The target was an HTH merR-type domain-containing protein from Eubacteriales, possibly a single domain of it.

Target sequence: MITVAATKDFDTAIILTKDYLKQLQQERNHAEEAIEIVKTILAGNESENTQCLKRKEVSEILEISMDALRNWEMNGLLTVKRKDNGYRVYTDGDIQRLKIIRSLRCANYSLEAILRLLQQLSKNPDTDIRVALNTPKQTDDIISVCDRLIVSLLSAERNANTLLQMLKEMQIKFL

Starting minibinder sequence: GAEEQRRLEARERETFRQMDEAIAKLSGEKREAAERLRKVLKKMFGFFEGNDFDMHSHLFKTLLRILETVLRIIRSL

Modelled complex:
Amino acid sequence: MITVAATKDFDTAIILTKDYLKQLQQERNHAEEAIEIVKTILAGNESENTQCLKRKEVSEILEISMDALRNWEMNGLLTVKRKDNGYRVYTDGDIQRLKIIRSLRCANYSLEAILRLLQQLSKNPDTDIRVALNTPKQTDDIISVCDRLIVSLLSAERNANTLLQMLKEMQIKFL
Amino acid sequence: GAEEQRRLEARERETFRQMDEAIAKLSGEKREAAERLRKVLKKMFGFFEGNDFDMHSHLFKTLLRILETVLRIIRSL
Repeated sequence: MITVAATKDFDTAIILTKDYLKQLQQERNHAEEAIEIVKTILAGNESENTQCLKRKEVSEILEISMDALRNWEMNGLLTVKRKDNGYRVYTDGDIQRLKIIRSLRCANYSLEAILRLLQQLSKNPDTDIRVALNTPKQTDDIISVCDRLIVSLLSAERNANTLLQMLKEMQIKFL
Repeated sequence: GAEEQRRLEARERETFRQMDEAIAKLSGEKREAAERLRKVLKKMFGFFEGNDFDMHSHLFKTLLRILETVLRIIRSL
């Protein structure tokens, strides 16, 4: 007979595993978004810059910390403009660049490796990623990295689902 | 940082070691179920091999909590 403490532990493990699965799915969605951005740019279907977002808004939209965003800027991964009031502003092109950086980071690229990749697209980090990303080779490199990340995340999602099913079965069988 | 990563990875290793001790005390269907849990959890931690800890730290911490909770489950079998 399993104790009351073990009953709570089964519930906790199931909740945590569901949370872990959600986190993996979120990362996969981000990688899929990065691929769609790159494909849209390659096809030439970009819109004009219509956004003028502040740092906090960008942090919320990208689901990254403000510290991570600052760190990427300090390492030269993008150049950020300021309004007359001193606030940092981010355009649509900046947001698209950041979404690509986010997925390369999740794919275990160092900041230095990401910088080198971005510099291969354009020597000037001020160049809009939508203009710089005009060659099929560079596009294929980014897509290939994101595809490998997606494969890894799908494998991790399958394993998390397996664990979840095992926990539910054990809860029924041994409680 | 690198120090936090080392501490968390040490917790992972120690938790698996304790899990092996707990599993060794089981037999039959309970042991088989616990061994299956251990195997899947070990595979799941493989996701983090050679990765940048800072980008995956939340995932690692969540998985570590799962591992520690499963150890308590196995000890209660």

All the structures and binding effects described here were predicted by computation, and none was measured.

The first trial made the mutation Thr69Asn in the binder's third helix, where the threonine lay against the target's Asp9, Thr12 and Ala13. In the prediction, Thr69Asn seemed to leave affinity intact. Asparagine kept Thr12 and Ala13 but let go of Asp9, so another small polar residue apparently served about as well. The starting design remained the parent sequence, the best so far and the basis for the next trial.

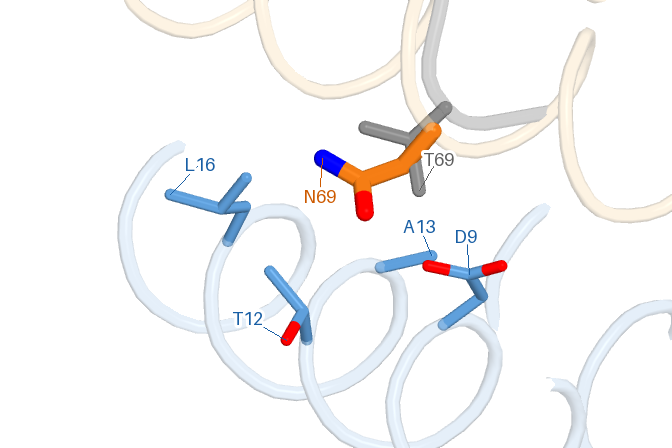
Thr69Asn near the target's Asp9, Thr12, Ala13 and Leu16, with the old side chain in gray, the new in orange and target residues in blue. In every panel, a dashed line is a polar contact in that particular model; the text goes by what most predictions agree on, which may be fewer bonds.

Next came Ala33Ser/Asn51Pro. Ala33, in the second helix, rested on the target's Met170 and Phe174, and Asn51, in the following loop, touched its Asn108. This variant was predicted to bind about as tightly as the parent sequence and was set aside. Serine kept alanine's partners, proline found no lasting contact, and the binder's Val40 picked up the target's Thr162. Asn51 probably contributed little.

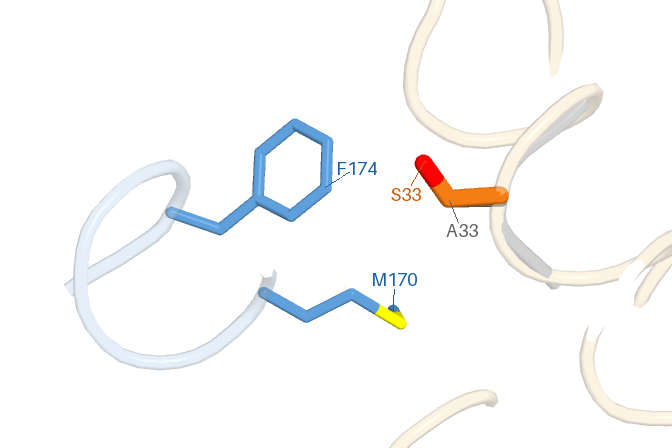
Ala33Ser beside the target's Met170 and Phe174.

The third trial was Lys43Arg/Leu63Asn. Lys43, in the second helix, touched the target's Asn159, and Leu63, in the third, leaned on its Tyr20. According to the structural model, the pair left binding unaffected. Each new residue formed a hydrogen bond to the same partner. Such bonds may only repay the cost of stripping water from polar groups, and neither mutation was kept.

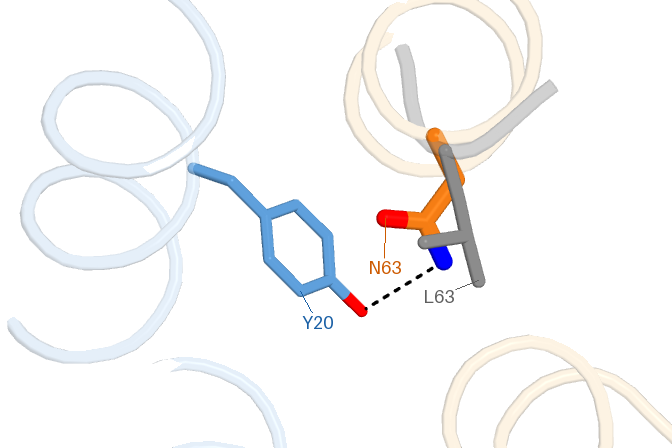
Leu63Asn beside the target's Tyr20.

Lys30Ala shortened a second-helix side chain that lay against the target's Phe174. Predicted binding was flat against the parent sequence, which stayed in place. Alanine still reached Phe174, and the binder's Glu29 settled against the target's Lys173. The far end of the lysine therefore looked dispensable.

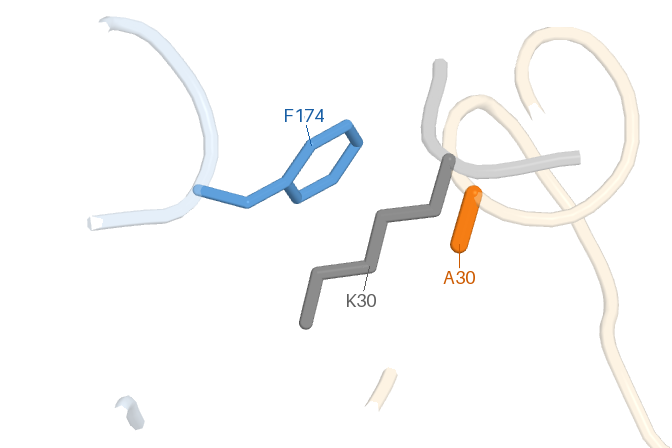
Lys30Ala beside the target's Phe174.

Arg65Glu/Leu77Glu introduced acids in the third helix and at the binder's C-terminus. Arg65 had touched the target's Leu16, and Leu77 its Phe174. The pair was expected to leave binding as it was, and was dropped. Glu65 only grazed Leu16, while Glu77 left Phe174 and just brushed the target's Ile2. Carboxylates are poor partners for hydrophobic groups, so the original contacts were presumably worth little.

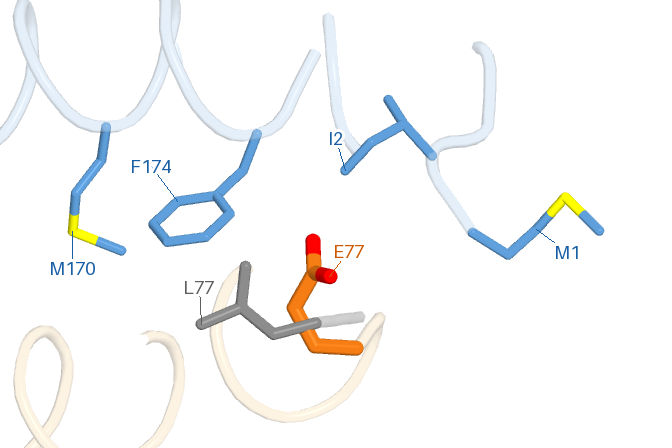
Leu77Glu with the target's Met1, Ile2, Met170 and Phe174.

Ala33Ile/Leu59Phe enlarged two hydrophobic side chains. Ala33 sat on the target's Met170 and Phe174, and Leu59, in the third helix, on its Tyr20, Gln23 and Leu24. Modelled affinity seemed unchanged, so the parent sequence stood. Both residues kept their partners, and Phe59 also reached Glu27. Elsewhere, binder Val40 traded Met166 for Thr162, Asp52 rested against Asn108, Leu41 lost Leu163, and Thr62 lost its hydrogen bond to Gln23. Gains and losses may have cancelled.

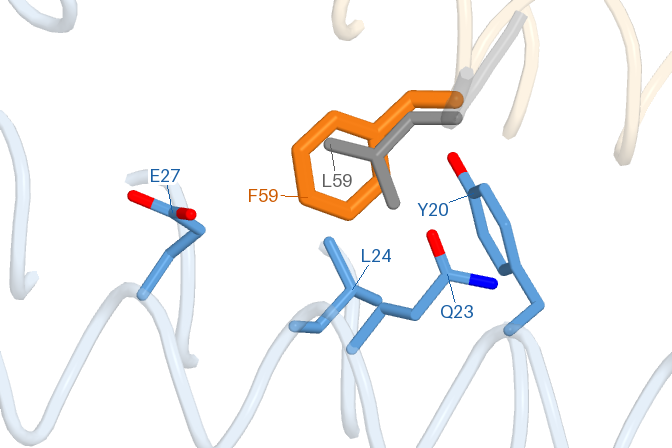
Leu59Phe among the target's Tyr20, Gln23, Leu24 and Glu27.

Asn51His/Asp52Asn changed the loop between the second and third helices. Asn51 touched the target's Asn108, while Asp52 made a salt bridge with its Arg105 and a backbone hydrogen bond to Asn108. This variant was predicted to bind more tightly than the parent sequence, and it became the new parent. His51 hydrogen-bonded to the target's Ser152, and Asn52 lay against Arg105 and Asn108 without the salt bridge. A neutral amide is cheaper to bury than a carboxylate, which might have helped, but this trial could not divide the credit.

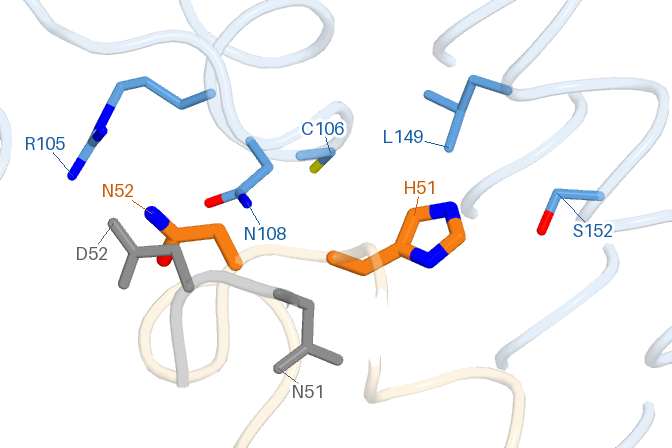
Asn51His/Asp52Asn with the target's Arg105, Cys106, Asn108, Leu149 and Ser152.

Val40Leu lengthened a second-helix residue that sat against the target's Leu163 and Met166. According to the model, it had no clear effect on binding and was not retained. Leucine kept Leu163 and exchanged Met166 for Asn159 and Thr162, while the binder's neighboring Leu41 lost Leu163. The extra carbon apparently redistributed the packing without improving it.

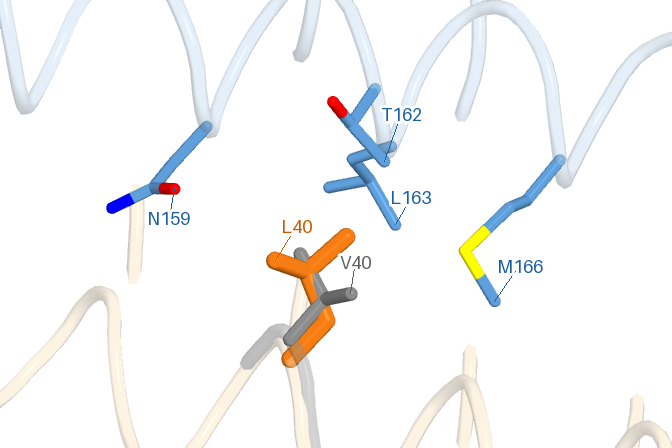
Val40Leu with the target's Asn159, Thr162, Leu163 and Met166.

Lys30Leu/Ala33Val returned to the start of the second helix, where both old residues touched the target's Phe174 and Ala33 also met Met170. Computed binding was level with the parent sequence, and the pair was discarded. Leu30 held on to Phe174, Val33 touched only Met170, and binder Val40 shifted from Met166 to Thr162. Although the target is hydrophobic here, greasier side chains seemed to find nothing more to grip.

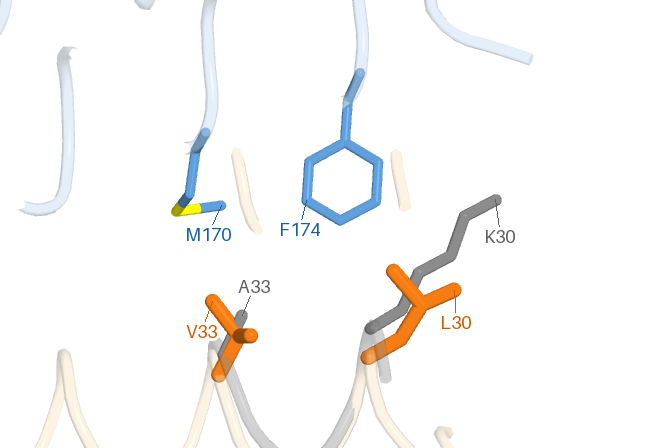
Lys30Leu/Ala33Val beside the target's Met170 and Phe174.

His51Asn/Arg72Leu restored the original residue at position 51 and changed the third helix. His51 had hydrogen-bonded to the target's Ser152, and Arg72 had formed a salt bridge with its Asp9. The pair was expected to leave binding much the same, so the parent sequence kept His51 and Arg72. Asn51 scarcely reached Asn108, and Leu72 touched Asp9 without any charge pairing. This suggested that Asn52 mattered more than His51 in the earlier gain, though the accompanying mutation left that uncertain.

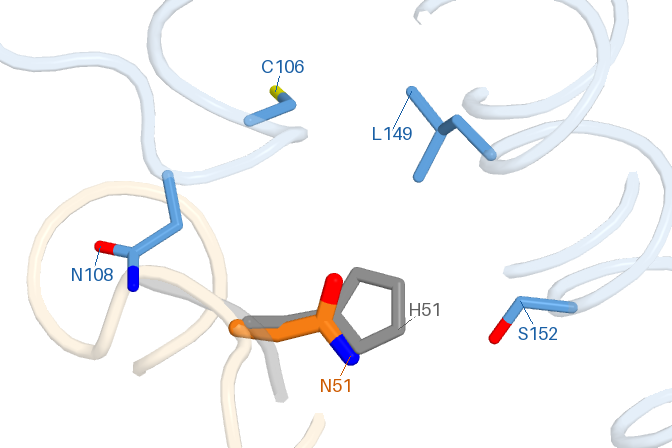
His51Asn with the target's Cys106, Asn108, Leu149 and Ser152.

His56Phe lay near the start of the third helix, where histidine touched the target's Cys106 and hydrogen-bonded to its backbone. In the prediction, His56Phe seemed to enhance affinity, and it was carried forward. Phenylalanine gave up that bond but spanned Glu27, Cys106 and Leu149. The binder's Asn52 also gained contact with Cys106, a backbone-to-backbone hydrogen bond with it, and a hydrogen bond to Asn108. The larger, nonpolar ring probably filled this site better and helped seat the adjoining loop.

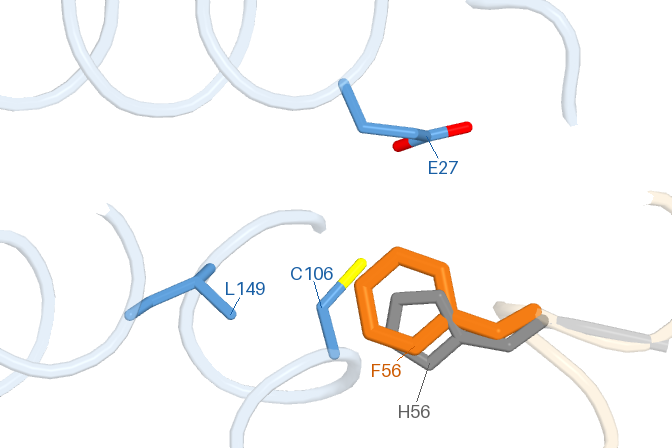
His56Phe among the target's Glu27, Cys106 and Leu149.

Arg36Met/Lys43His replaced two basic residues in the second helix, which touched the target's Met166 and Asn159 respectively. The variant was predicted to hold the target about as tightly as the parent sequence and went no further. Both replacements made only glancing contact with those partners. Binder Leu37 gained the target's Leu167 while Val40 lost Leu163. The long, charged side chains were probably not important anchors.

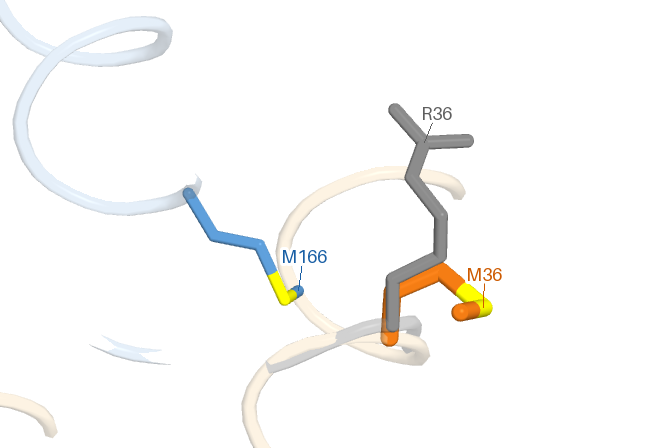
Arg36Met beside the target's Met166.

Glu29Arg reversed the charge of a second-helix residue that formed a salt bridge with the target's Lys173. According to the structural model, binding was unaffected, and Glu29 stayed. Arginine lost the bridge and merely skimmed Phe174. Ion pairs at the edge of an interface compete with water, which may be why this one was expendable.

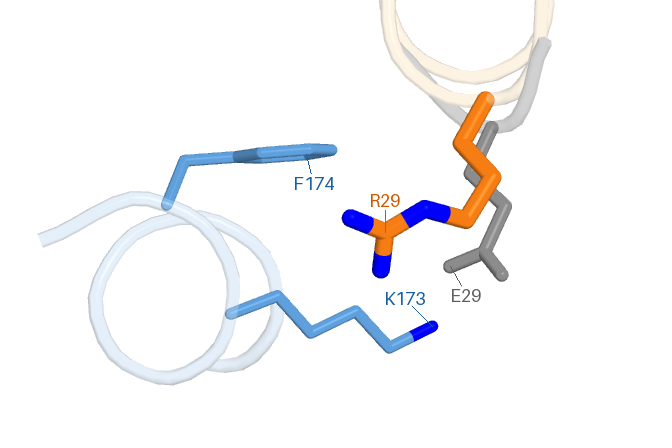
Glu29Arg near the target's Lys173 and Phe174.

Asn52Gln/Leu59Tyr altered the loop and the third helix. Asn52 touched the target's Arg105, Cys106 and Asn108, hydrogen-bonding to the latter two, and Leu59 lay on Tyr20, Gln23 and Leu24. Predicted binding was down against the parent sequence, so neither mutation was adopted. Gln52 kept Arg105 and Asn108 but lost Cys106, including the backbone bond. Tyr59 kept leucine's partners and added hydrogen bonds to Glu27 and the Gln23 backbone. Meanwhile, binder Phe56 lost Leu149 and His58 lost a hydrogen bond to Glu27, although Val40 gained Thr162 and Phe48 gained Tyr20. Either the longer amide or the tyrosine could have disturbed the fit around Phe56. Phenylalanine had been tolerated at 59 in an earlier background, so size alone was a doubtful explanation.

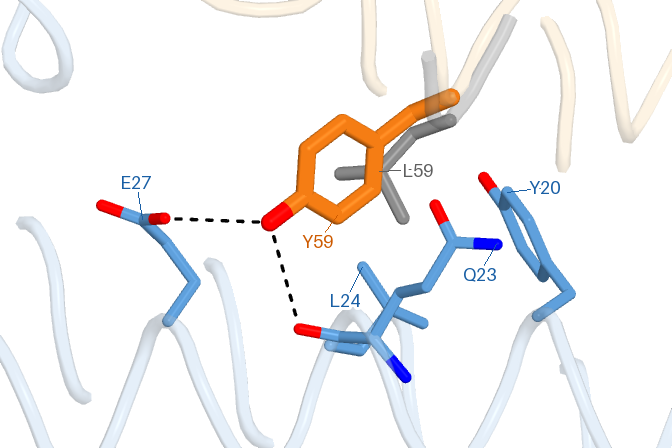
Leu59Tyr among the target's Tyr20, Gln23, Leu24 and Glu27.

Met19Ile was in the binder's first helix, where methionine had no persistent contact with the target. It was expected to leave binding as it was, and was not kept. Isoleucine made no lasting contact either, although binder Leu37 gained the target's Leu167. That was unsurprising for a position outside the interface.

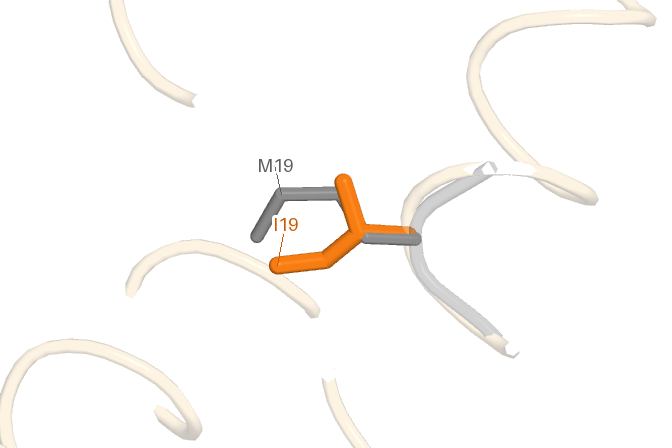
Met19Ile, with no target residue close enough to be drawn.

Arg72Tyr put an aromatic ring in place of the third-helix arginine that paired with the target's Asp9. Computed affinity seemed to remain intact, and the parent sequence was retained. Tyrosine hardly touched Asp9. Together with the earlier leucine variant, this implied that the salt bridge added little.

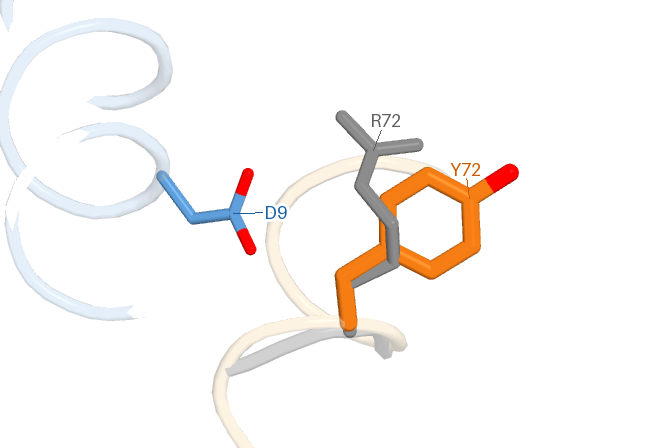
Arg72Tyr beside the target's Asp9.

Arg65Glu, previously tried in a pair, again replaced the third-helix arginine resting on the target's Leu16. Taken alone, it was predicted to bind about as tightly as the parent sequence, and Arg65 stayed. Glutamate once more only brushed Leu16, supporting the idea that this contact was of minor importance.

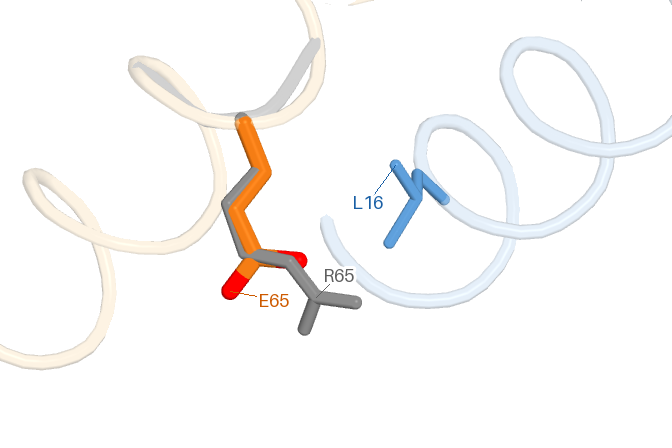
Arg65Glu beside the target's Leu16.

The best design overall thus carried Asn51His/Asp52Asn/His56Phe. It was predicted to bind far better than the starting design, with a confidently modelled interface.

Final sequence: GAEEQRRLEARERETFRQMDEAIAKLSGEKREAAERLRKVLKKMFGFFEGHNFDMFSHLFKTLLRILETVLRIIRSL

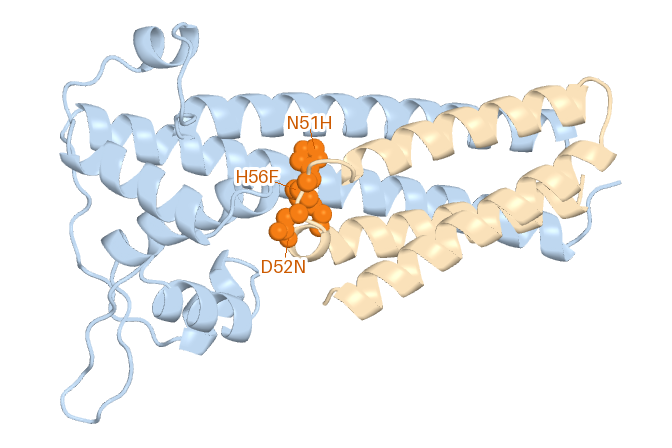
The final complex, with the target in pale blue, the binder in pale orange and side chains that differ from the start as orange spheres.

What the predictions favored for this target was a close fit around its Arg105, Cys106, Asn108 and Leu149. At binder position 56, that meant a nonpolar aromatic ring rather than histidine. At 52, it probably meant a short, neutral amide, with the backbone placed to bond to Cys106. His51 had no steady contact in the final complex, so its role was doubtful. Beside these, binder Met55 lay against the target's Trp72, Arg102, Arg105 and Cys106.

The rest of the modelled interface relied largely on hydrophobic side chains. In the second helix, Leu37, Val40, Leu41, Met44 and Phe47 covered the target's surface from Ser152 to Met170. In the third, Leu59, Thr62, Leu63, Ile66 and Ile73 followed its helix from Asp9 to Leu24, most of them meeting Tyr20. Many of these were never mutated, so their importance was inferred from contacts alone.

The predictions gave no reward for extra bulk at binder positions 33 and 40, and were largely indifferent to the substitutions at 29, 30, 36, 43, 65, 69, 72 and 77, even when salt bridges were lost. The combination they disfavored was glutamine at 52 with tyrosine at 59, which offered new hydrogen bonds but loosened the contacts with the target's Cys106 and Leu149.